Target, a transporter from Gordonia: MKLSIRNQLAGEVVSVTLGAVNATIKVRLDGGDQIVTSSITKEAAEELGLAEGSRVFALVKASEVSIGVPD

Starting antibody Fv: VH: QVQLQQSGPRLVRPSQTLSLTCAISGDSISNWDSDWSWIRQSPSRGLEWLGRTYLMLRVRNYYAVSVKSRITVNPDTSRNQFTLQLNSVTPEDTALYYCARTLGKSGSFPTFDYWGQGTLVTVSS VL: QSALTQPASVSGSPGQSITISCTGTSSELADNARFSWYQQHPDKAPKVLLYDDSKRPSGVSSRFSGSKSGNTASLTISGLQAEDQADYHCSSQAKGGRLVFGGGTKLTVL

This is the structural model for those sequences.
Amino acid sequence: MKLSIRNQLAGEVVSVTLGAVNATIKVRLDGGDQIVTSSITKEAAEELGLAEGSRVFALVKASEVSIGVPD
Amino acid sequence: QVQLQQSGPRLVRPSQTLSLTCAISGDSISNWDSDWSWIRQSPSRGLEWLGRTYLMLRVRNYYAVSVKSRITVNPDTSRNQFTLQLNSVTPEDTALYYCARTLGKSGSFPTFDYWGQGTLVTVSS
Amino acid sequence: QSALTQPASVSGSPGQSITISCTGTSSELADNARFSWYQQHPDKAPKVLLYDDSKRPSGVSSRFSGSKSGNTASLTISGLQAEDQADYHCSSQAKGGRLVFGGGTKLTVL
Repeated sequence: MKLSIRNQLAGEVVSVTLGAVNATIKVRLDGGDQIVTSSITKEAAEELGLAEGSRVFALVKASEVSIGVPD
Repeated sequence: QVQLQQSGPRLVRPSQTLSLTCAISGDSISNWDSDWSWIRQSPSRGLEWLGRTYLMLRVRNYYAVSVKSRITVNPDTSRNQFTLQLNSVTPEDTALYYCARTLGKSGSFPTFDYWGQGTLVTVSS
Repeated sequence: QSALTQPASVSGSPGQSITISCTGTSSELADNARFSWYQQHPDKAPKVLLYDDSKRPSGVSSRFSGSKSGNTASLTISGLQAEDQADYHCSSQAKGGRLVFGGGTKLTVL
């Protein structure tokens, strides 16, 4: 599968929290300890087999990445 | 076709270090979607997962609580192999030791889909 | 102790169906944990039968099926045959990126 999404960040699932209709997935990015949080449907989390310890890509459109400069 | 070939001594004295090697063919130790595990089997405890390693930008290791203080699993990319080192062994560490590929990608994890031939290690004086 | 509880033994006659259970606790298993199942004949390494709770690798008979409810996974063998006599092991994720096996189940045919 080829994707138009520019930011494809390899990582490991470190948390899956299932709600009634949604799931919150926390992914530790490769090379360090930074965490990215994703909110998806519960059905998608189950279909994708998302569970702690397994590898994924976190996908973020370029337009959804904001840049901040600390003081 | 993936094959895992184990090597290492079959007799280890108490208090010494048990060392085993698993050589990989048909796959790469650094494949992003594979983990590499050590597992042992004894009549009293059945199958016991000991640890796994994977390598992407850096090595990540996970170990069973029961052996965490004594175990190291090391990948060797130049030789396409990984090793088990278990320190301070006792007769309770006598077991049949396996290495195995563990599929690491979500939707397949955990799956031990290829196993080494097994090495029976006896810890005895 | 094993983090996954399996019955020590089960038995059945040729042609029957049998089910082997594998139960973990929410305190030990990772959330949304996935189960895999292995068949082991004497003096051989285990061979994967099912993964992701119910999926069969290529070459595994459709007589083997799996399901999960809560923290309990089930392996069902239908149309039991003599060659199904073996040890059966389950596996899943524990918390913290660790993996676990059940204690194993010895299946006796007839």

Residues were numbered sequentially along each chain, not by an antibody scheme. All structures were computer models, and every effect on binding was predicted from them rather than measured.

In the starting model, heavy CDR-H3 made backbone hydrogen bonds with target L48 and with the strand residue R55. Target R55 also formed a salt bridge with heavy D35 and lay against heavy W32 and Y54. Heavy CDR-H2 and the framework residue heavy Y62 covered a polar patch made of target E12, R28 and the D30–D33 loop. The light chain met the hydrophobic target residues V16 and L18 and the stretch from target E46 to E52.

## Trial 1: heavy K105->W

With heavy K105->W in CDR-H3, predicted affinity was lower than for the start, which was retained. The lysine had only grazed target S54 and R55. The tryptophan variant could not be placed reliably on the target, so its contacts offered no explanation.

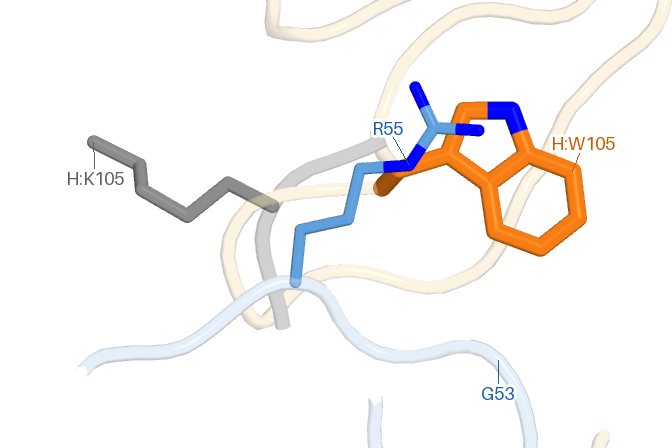
Heavy K105->W near target G53 and R55, with the old side chain in gray, the new one in orange and target residues in blue. Dashes in these pictures mark polar contacts in a single prediction; the discussion ignores those that don't recur across predictions.

## Trial 2: light N32->V and G96->R

Light N32->V in CDR-L1 and light G96->R in CDR-L3 together ranked far lower than the start and were dropped. The asparagine had rested against target V16 and L18 and hydrogen-bonded to the backbone of target L50, while the glycine's backbone had bonded to target E52. No dependable pose emerged. Valine has no side-chain hydrogen-bonding group, and arginine needs far more room than glycine, so either could have been responsible.

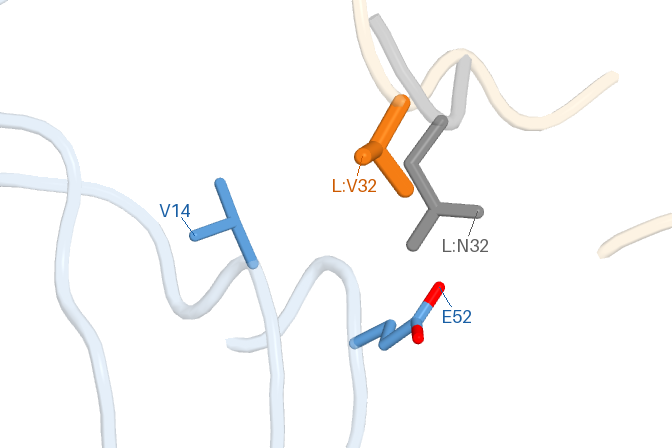
Light N32->V with target V14 and E52, the old binder overlaid on the new pose.

## Trial 3: heavy T102->S

Heavy T102->S was predicted to stabilize the complex and gave the best design so far. Neither residue at this CDR-H3 position kept a lasting contact with the target, but nearby heavy S106 gained packing against target L50. Removing a methyl group may have helped indirectly by letting the loop settle differently.

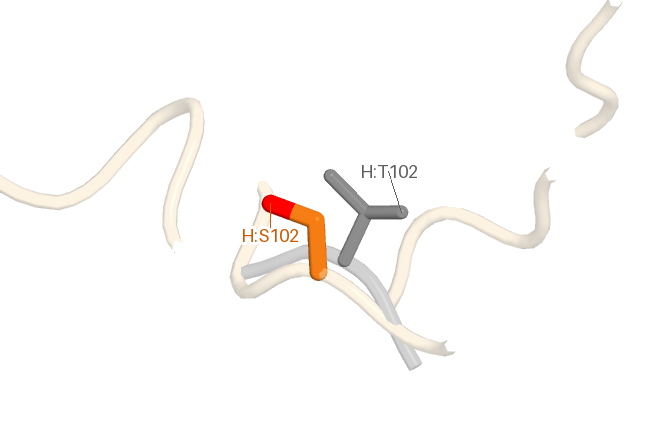
Heavy T102->S, with no target residue near enough to be drawn.

## Trial 4: heavy W32->I

The variant with heavy W32->I in CDR-H1 was expected to be a much weaker binder and was set aside. The tryptophan had lain against target R55 and F57, with its backbone hydrogen-bonded to that arginine. With isoleucine, the binding geometry was uncertain. A smaller, branched side chain probably could not replace a broad ring beside a guanidinium group and another aromatic ring.

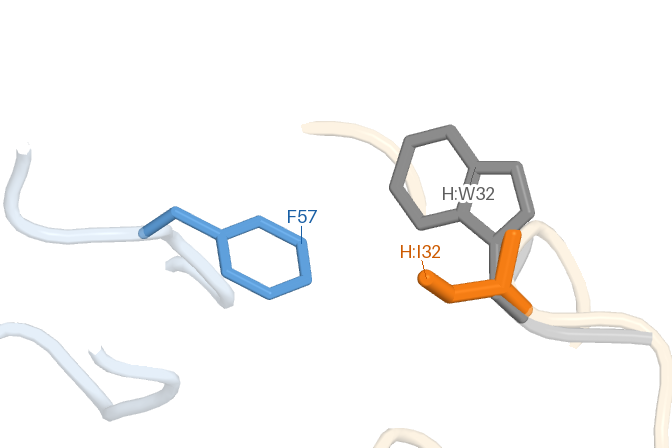
Heavy W32->I with target F57, the old binder overlaid on the new pose.

## Trial 5: heavy S106->L

Heavy S106->L in CDR-H3 was expected to hurt greatly, so serine stayed. It had hydrogen-bonded to target S54, packed against target L50 and paired backbone to backbone with target R55. The leucine variant had no trustworthy pose. Leucine removed the hydroxyl and added bulk, which may have kept the two backbones apart.

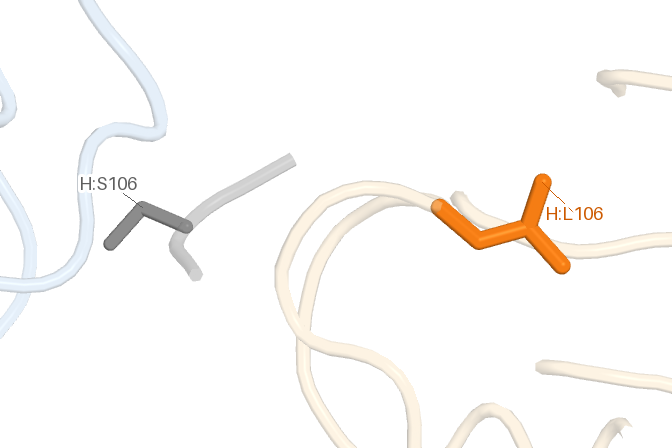
Heavy S106->L, the old binder overlaid on the new pose, with no target residue near enough to be drawn.

## Trial 6: light N32->H

Predicted affinity was far lower with light N32->H, and the change was discarded. In the best design so far, the asparagine touched target L18 and hydrogen-bonded to the backbones of target A45 and L50. Histidine left the complex poorly defined. Although it can also form hydrogen bonds, its larger ring may not have matched the geometry of the compact amide.

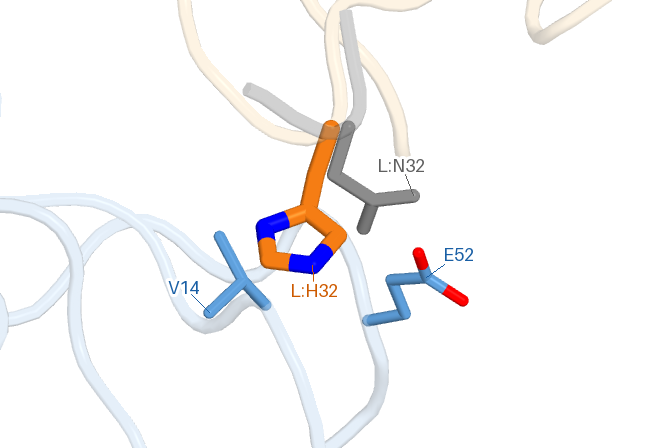
Light N32->H with target V14 and E52, the old binder overlaid on the new pose.

## Trial 7: heavy Y54->L

Heavy Y54->L in CDR-H2 was predicted to destabilize the complex severely and was not kept. The tyrosine had hydrogen-bonded to target E12 and R28 while packing against target E12 and R55. No reliable arrangement was found for leucine, which offered neither a hydroxyl nor a flat ring and was probably a poor match for these charged neighbors.

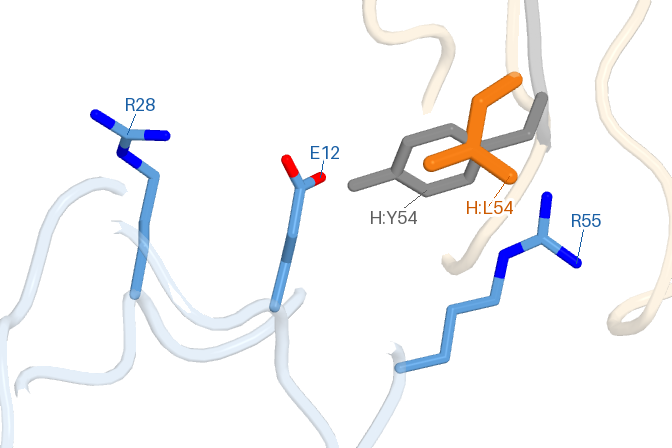
Heavy Y54->L among target E12, R28 and R55.

## Trial 8: light D31->Y

Light D31->Y in CDR-L1 ranked far lower, leaving the best design so far unchanged. The aspartate's only contact had been packing against target V16, and losing that alone would hardly explain so large a drop. Tyrosine may have been too bulky here, though the new pose was too uncertain to tell.

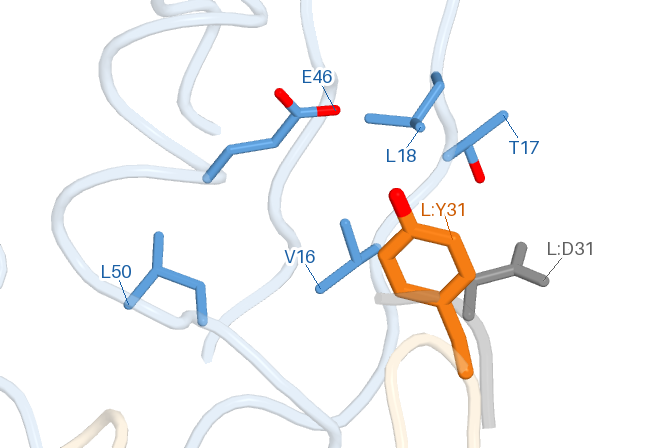
Light D31->Y near target V16, T17, L18, E46 and L50.

## Trial 9: heavy Y54->W

With heavy Y54->W, the Fv was expected to be a far weaker binder, and tyrosine was retained. As with leucine, no convincing pose resulted, so an aromatic ring alone appeared insufficient. Both substitutions suggested that the pocket of target E12, R28 and R55 favored tyrosine's particular size and hydroxyl placement.

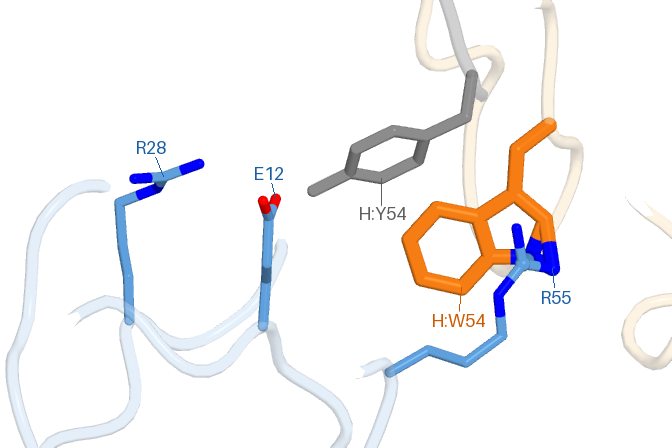
Heavy Y54->W among target E12, R28 and R55.

## Trial 10: heavy K105->L

Heavy K105->L made predicted affinity much lower and was dropped. The lysine still only brushed target S54 and R55, and the leucine variant could not be positioned with confidence. Such sparse contacts did not account for the loss.

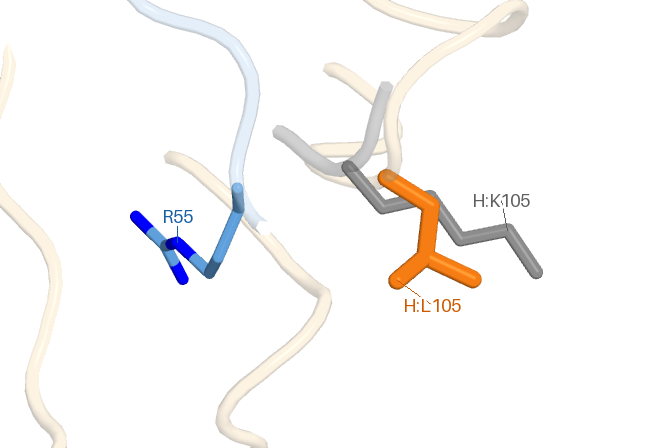
Heavy K105->L beside target R55.

## Trial 11: heavy K105->W

Heavy K105->W, now made alongside heavy S102, ranked higher and was carried forward. Where lysine had made only glancing contact, tryptophan packed against target R55, V56 and F57, and its broad ring plausibly suited this run of strand. Heavy R52 gained a hydrogen bond to the backbone of target G53 and was no longer close to the like charge of target R55. Meanwhile, heavy W32 gave up its packing against target R55 and F57.

The same change had ranked lower in trial 1, and the two backgrounds differed only by heavy T102->S. That serine may have allowed CDR-H3 to present the ring to the target.

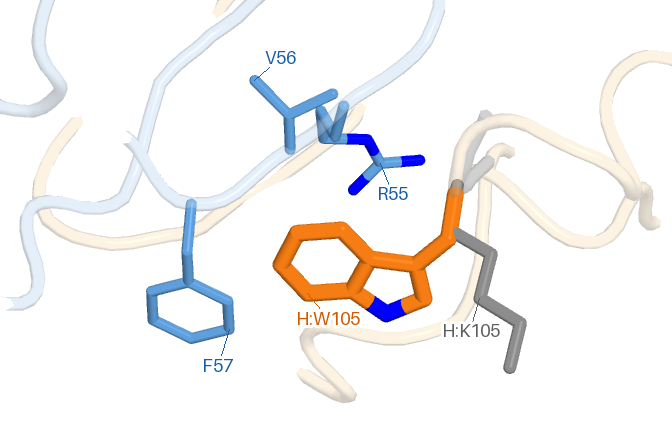
Heavy K105->W with target R55, V56 and F57.

## Trial 12: heavy R58->S

Heavy R58->S in CDR-H2 was expected to help and joined the best design so far. Arginine had leaned on target G31, whereas serine only skimmed target D30 and G31, so added contact did not explain the gain. A long, flexible side chain that formed no salt bridge may have cost more to hold in place than it contributed.

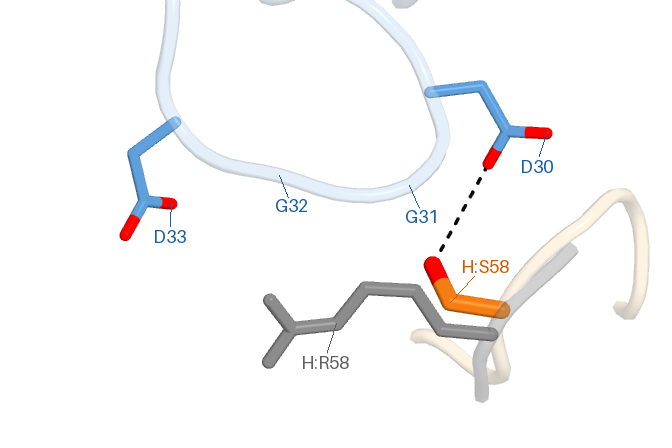
Heavy R58->S beside target D30, G31, G32 and D33.

## Trial 13: heavy S106->Q and light Q93->F

The combination of heavy S106->Q and light Q93->F was predicted to destabilize the complex strongly, and neither was kept. The serine had hydrogen-bonded to target S54 and the backbone of target R55, and the CDR-L3 glutamine to the backbone of target E52. The variant had no well-defined pose. Crowding at heavy 106 would fit trial 5, but phenylalanine also removed a hydrogen-bonding group, and the two effects could not be separated.

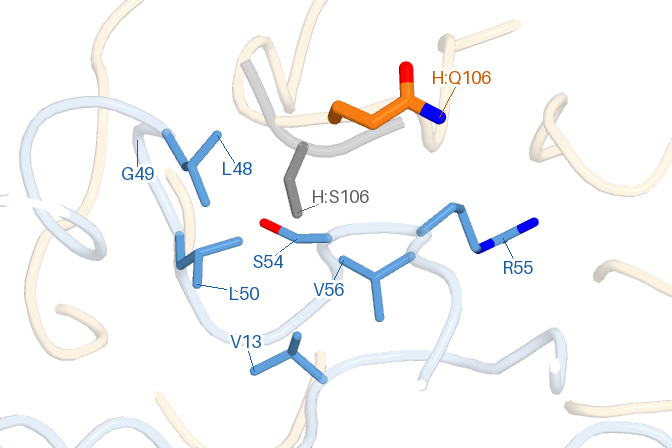
Heavy S106->Q with nearby target residues, including L50, S54 and R55.

## Trial 14: heavy G107->A

Heavy G107->A in CDR-H3 ranked far lower, so glycine remained. Its backbone had hydrogen-bonded to the backbone of target L48, and with just one added methyl group the Fv could no longer be placed reliably. The loop may have needed a backbone conformation easiest for glycine, or had no room for a side chain.

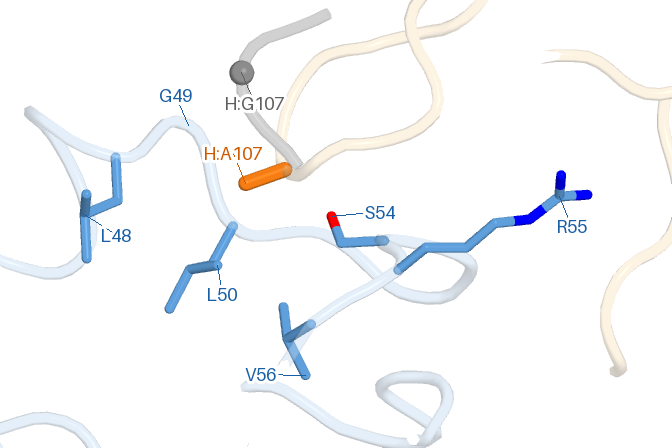
Heavy G107->A with nearby target residues, including L48, G49 and L50.

## Trial 15: light D31->V and A94->L

Predicted affinity was higher with light D31->V and light A94->L, and both were carried forward. By this point the aspartate made only faint contact with target V16, L50, A51 and E52. Valine packed against target V16 and L18, while neighboring light N32 shifted its packing from target L18 to E46. Light 94, in CDR-L3, had no persistent target contact before or after. A compact hydrophobic residue on a hydrophobic patch was a plausible source of the gain, but neither change was tested alone.

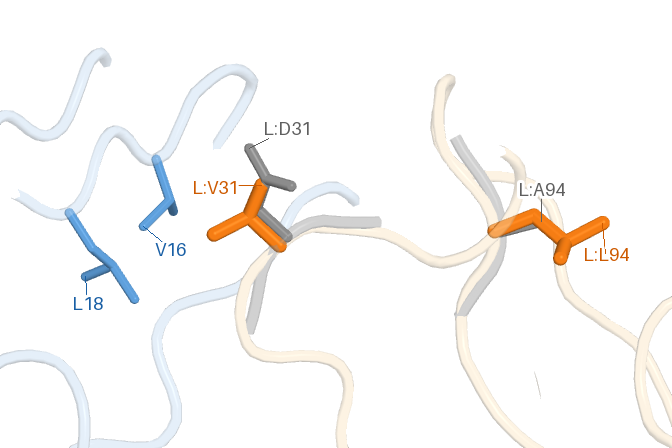
Light D31->V and A94->L with target V16 and L18.

## Trial 16: heavy W105->F

Heavy W105->F was expected to hurt and was not adopted. Phenylalanine reached the same target residues as tryptophan, R55, V56 and F57, but heavy S106 lost one of its hydrogen bonds to the backbone of target R55. The smaller ring may have covered the strand less fully or supported the loop less well.

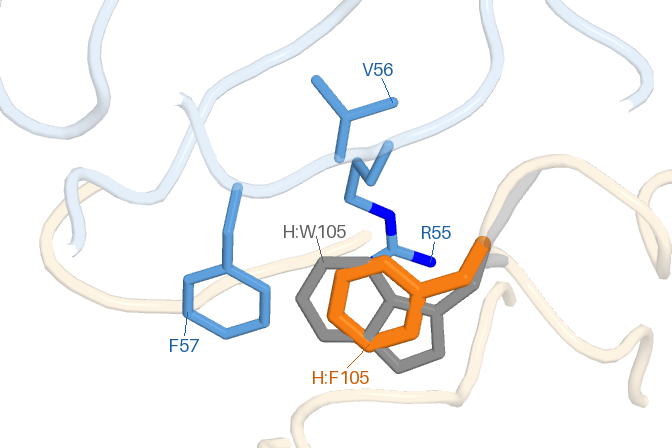
Heavy W105->F with target R55, V56 and F57.

## Trial 17: heavy W105->L

The heavy W105->L variant was expected to be a weaker binder, and tryptophan stayed. Leucine kept contact with target R55 but lost target V56 and F57, and heavy R52 again sat near the like charge of target R55. Added packing of heavy W32 against target F57, and of heavy M56 against target A10, apparently did not compensate.

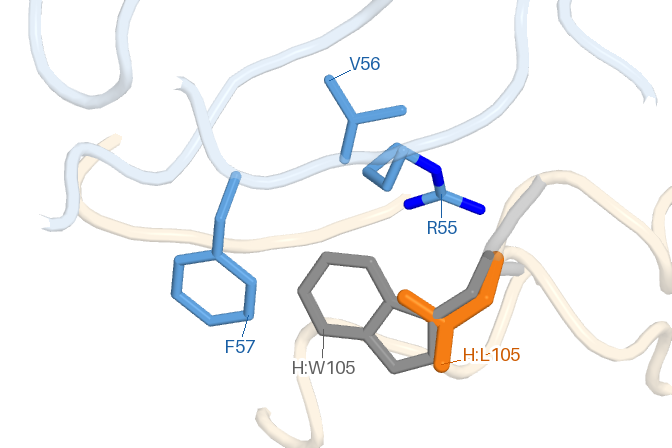
Heavy W105->L with target R55, V56 and F57.

## The best design and what the target favored

The best design overall, from trial 15: VH: QVQLQQSGPRLVRPSQTLSLTCAISGDSISNWDSDWSWIRQSPSRGLEWLGRTYLMLSVRNYYAVSVKSRITVNPDTSRNQFTLQLNSVTPEDTALYYCARSLGWSGSFPTFDYWGQGTLVTVSS VL: QSALTQPASVSGSPGQSITISCTGTSSELAVNARFSWYQQHPDKAPKVLLYDDSKRPSGVSSRFSGSKSGNTASLTISGLQAEDQADYHCSSQLKGGRLVFGGGTKLTVL

It carried heavy T102->S, K105->W and R58->S, with light D31->V and A94->L. It ranked far higher than the start, and its interface was modelled with confidence.

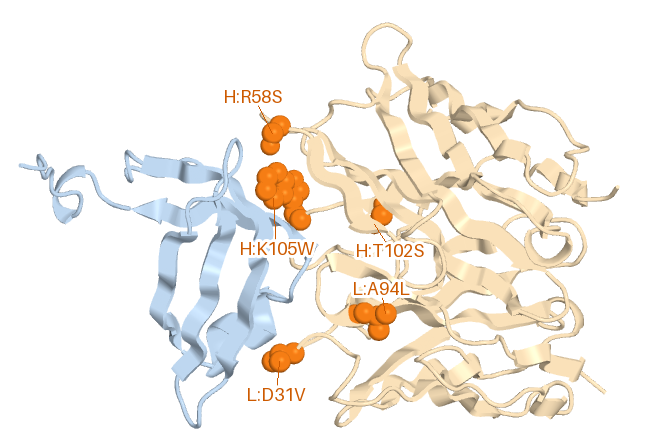
The final complex, with the target in pale blue, the binder in pale orange and side chains that differ from the start as orange spheres.

The predictions favored an interface centered on target R55. Heavy G104 and S106 paired with its backbone, heavy D35 supplied an opposite charge, and heavy W105 covered it along with target V56 and F57. Tryptophan was preferred there over lysine, phenylalanine and leucine when heavy 102 was serine. Beside it, the models favored a small hydroxyl-bearing residue at heavy 106 and glycine at heavy 107.

At the charged patch around target E12 and R28, they favored tyrosine at heavy 54, accompanied by heavy Y62 and R60, which were never varied. They also preferred serine to arginine at heavy 58, and tryptophan to isoleucine at heavy 32, although that comparison preceded heavy W105. On the light chain, the favored design had an amide at 32 for bonding to the target backbone, and valine at 31 against target V16 and L18, tested only together with leucine at 94.

The predictions argued against enlarging heavy 106 or 107, replacing heavy Y54 or light N32, or putting tyrosine at light 31. Added hydrophobic surface was expected to help where it fitted the target without disturbing the neighboring hydrogen bonds.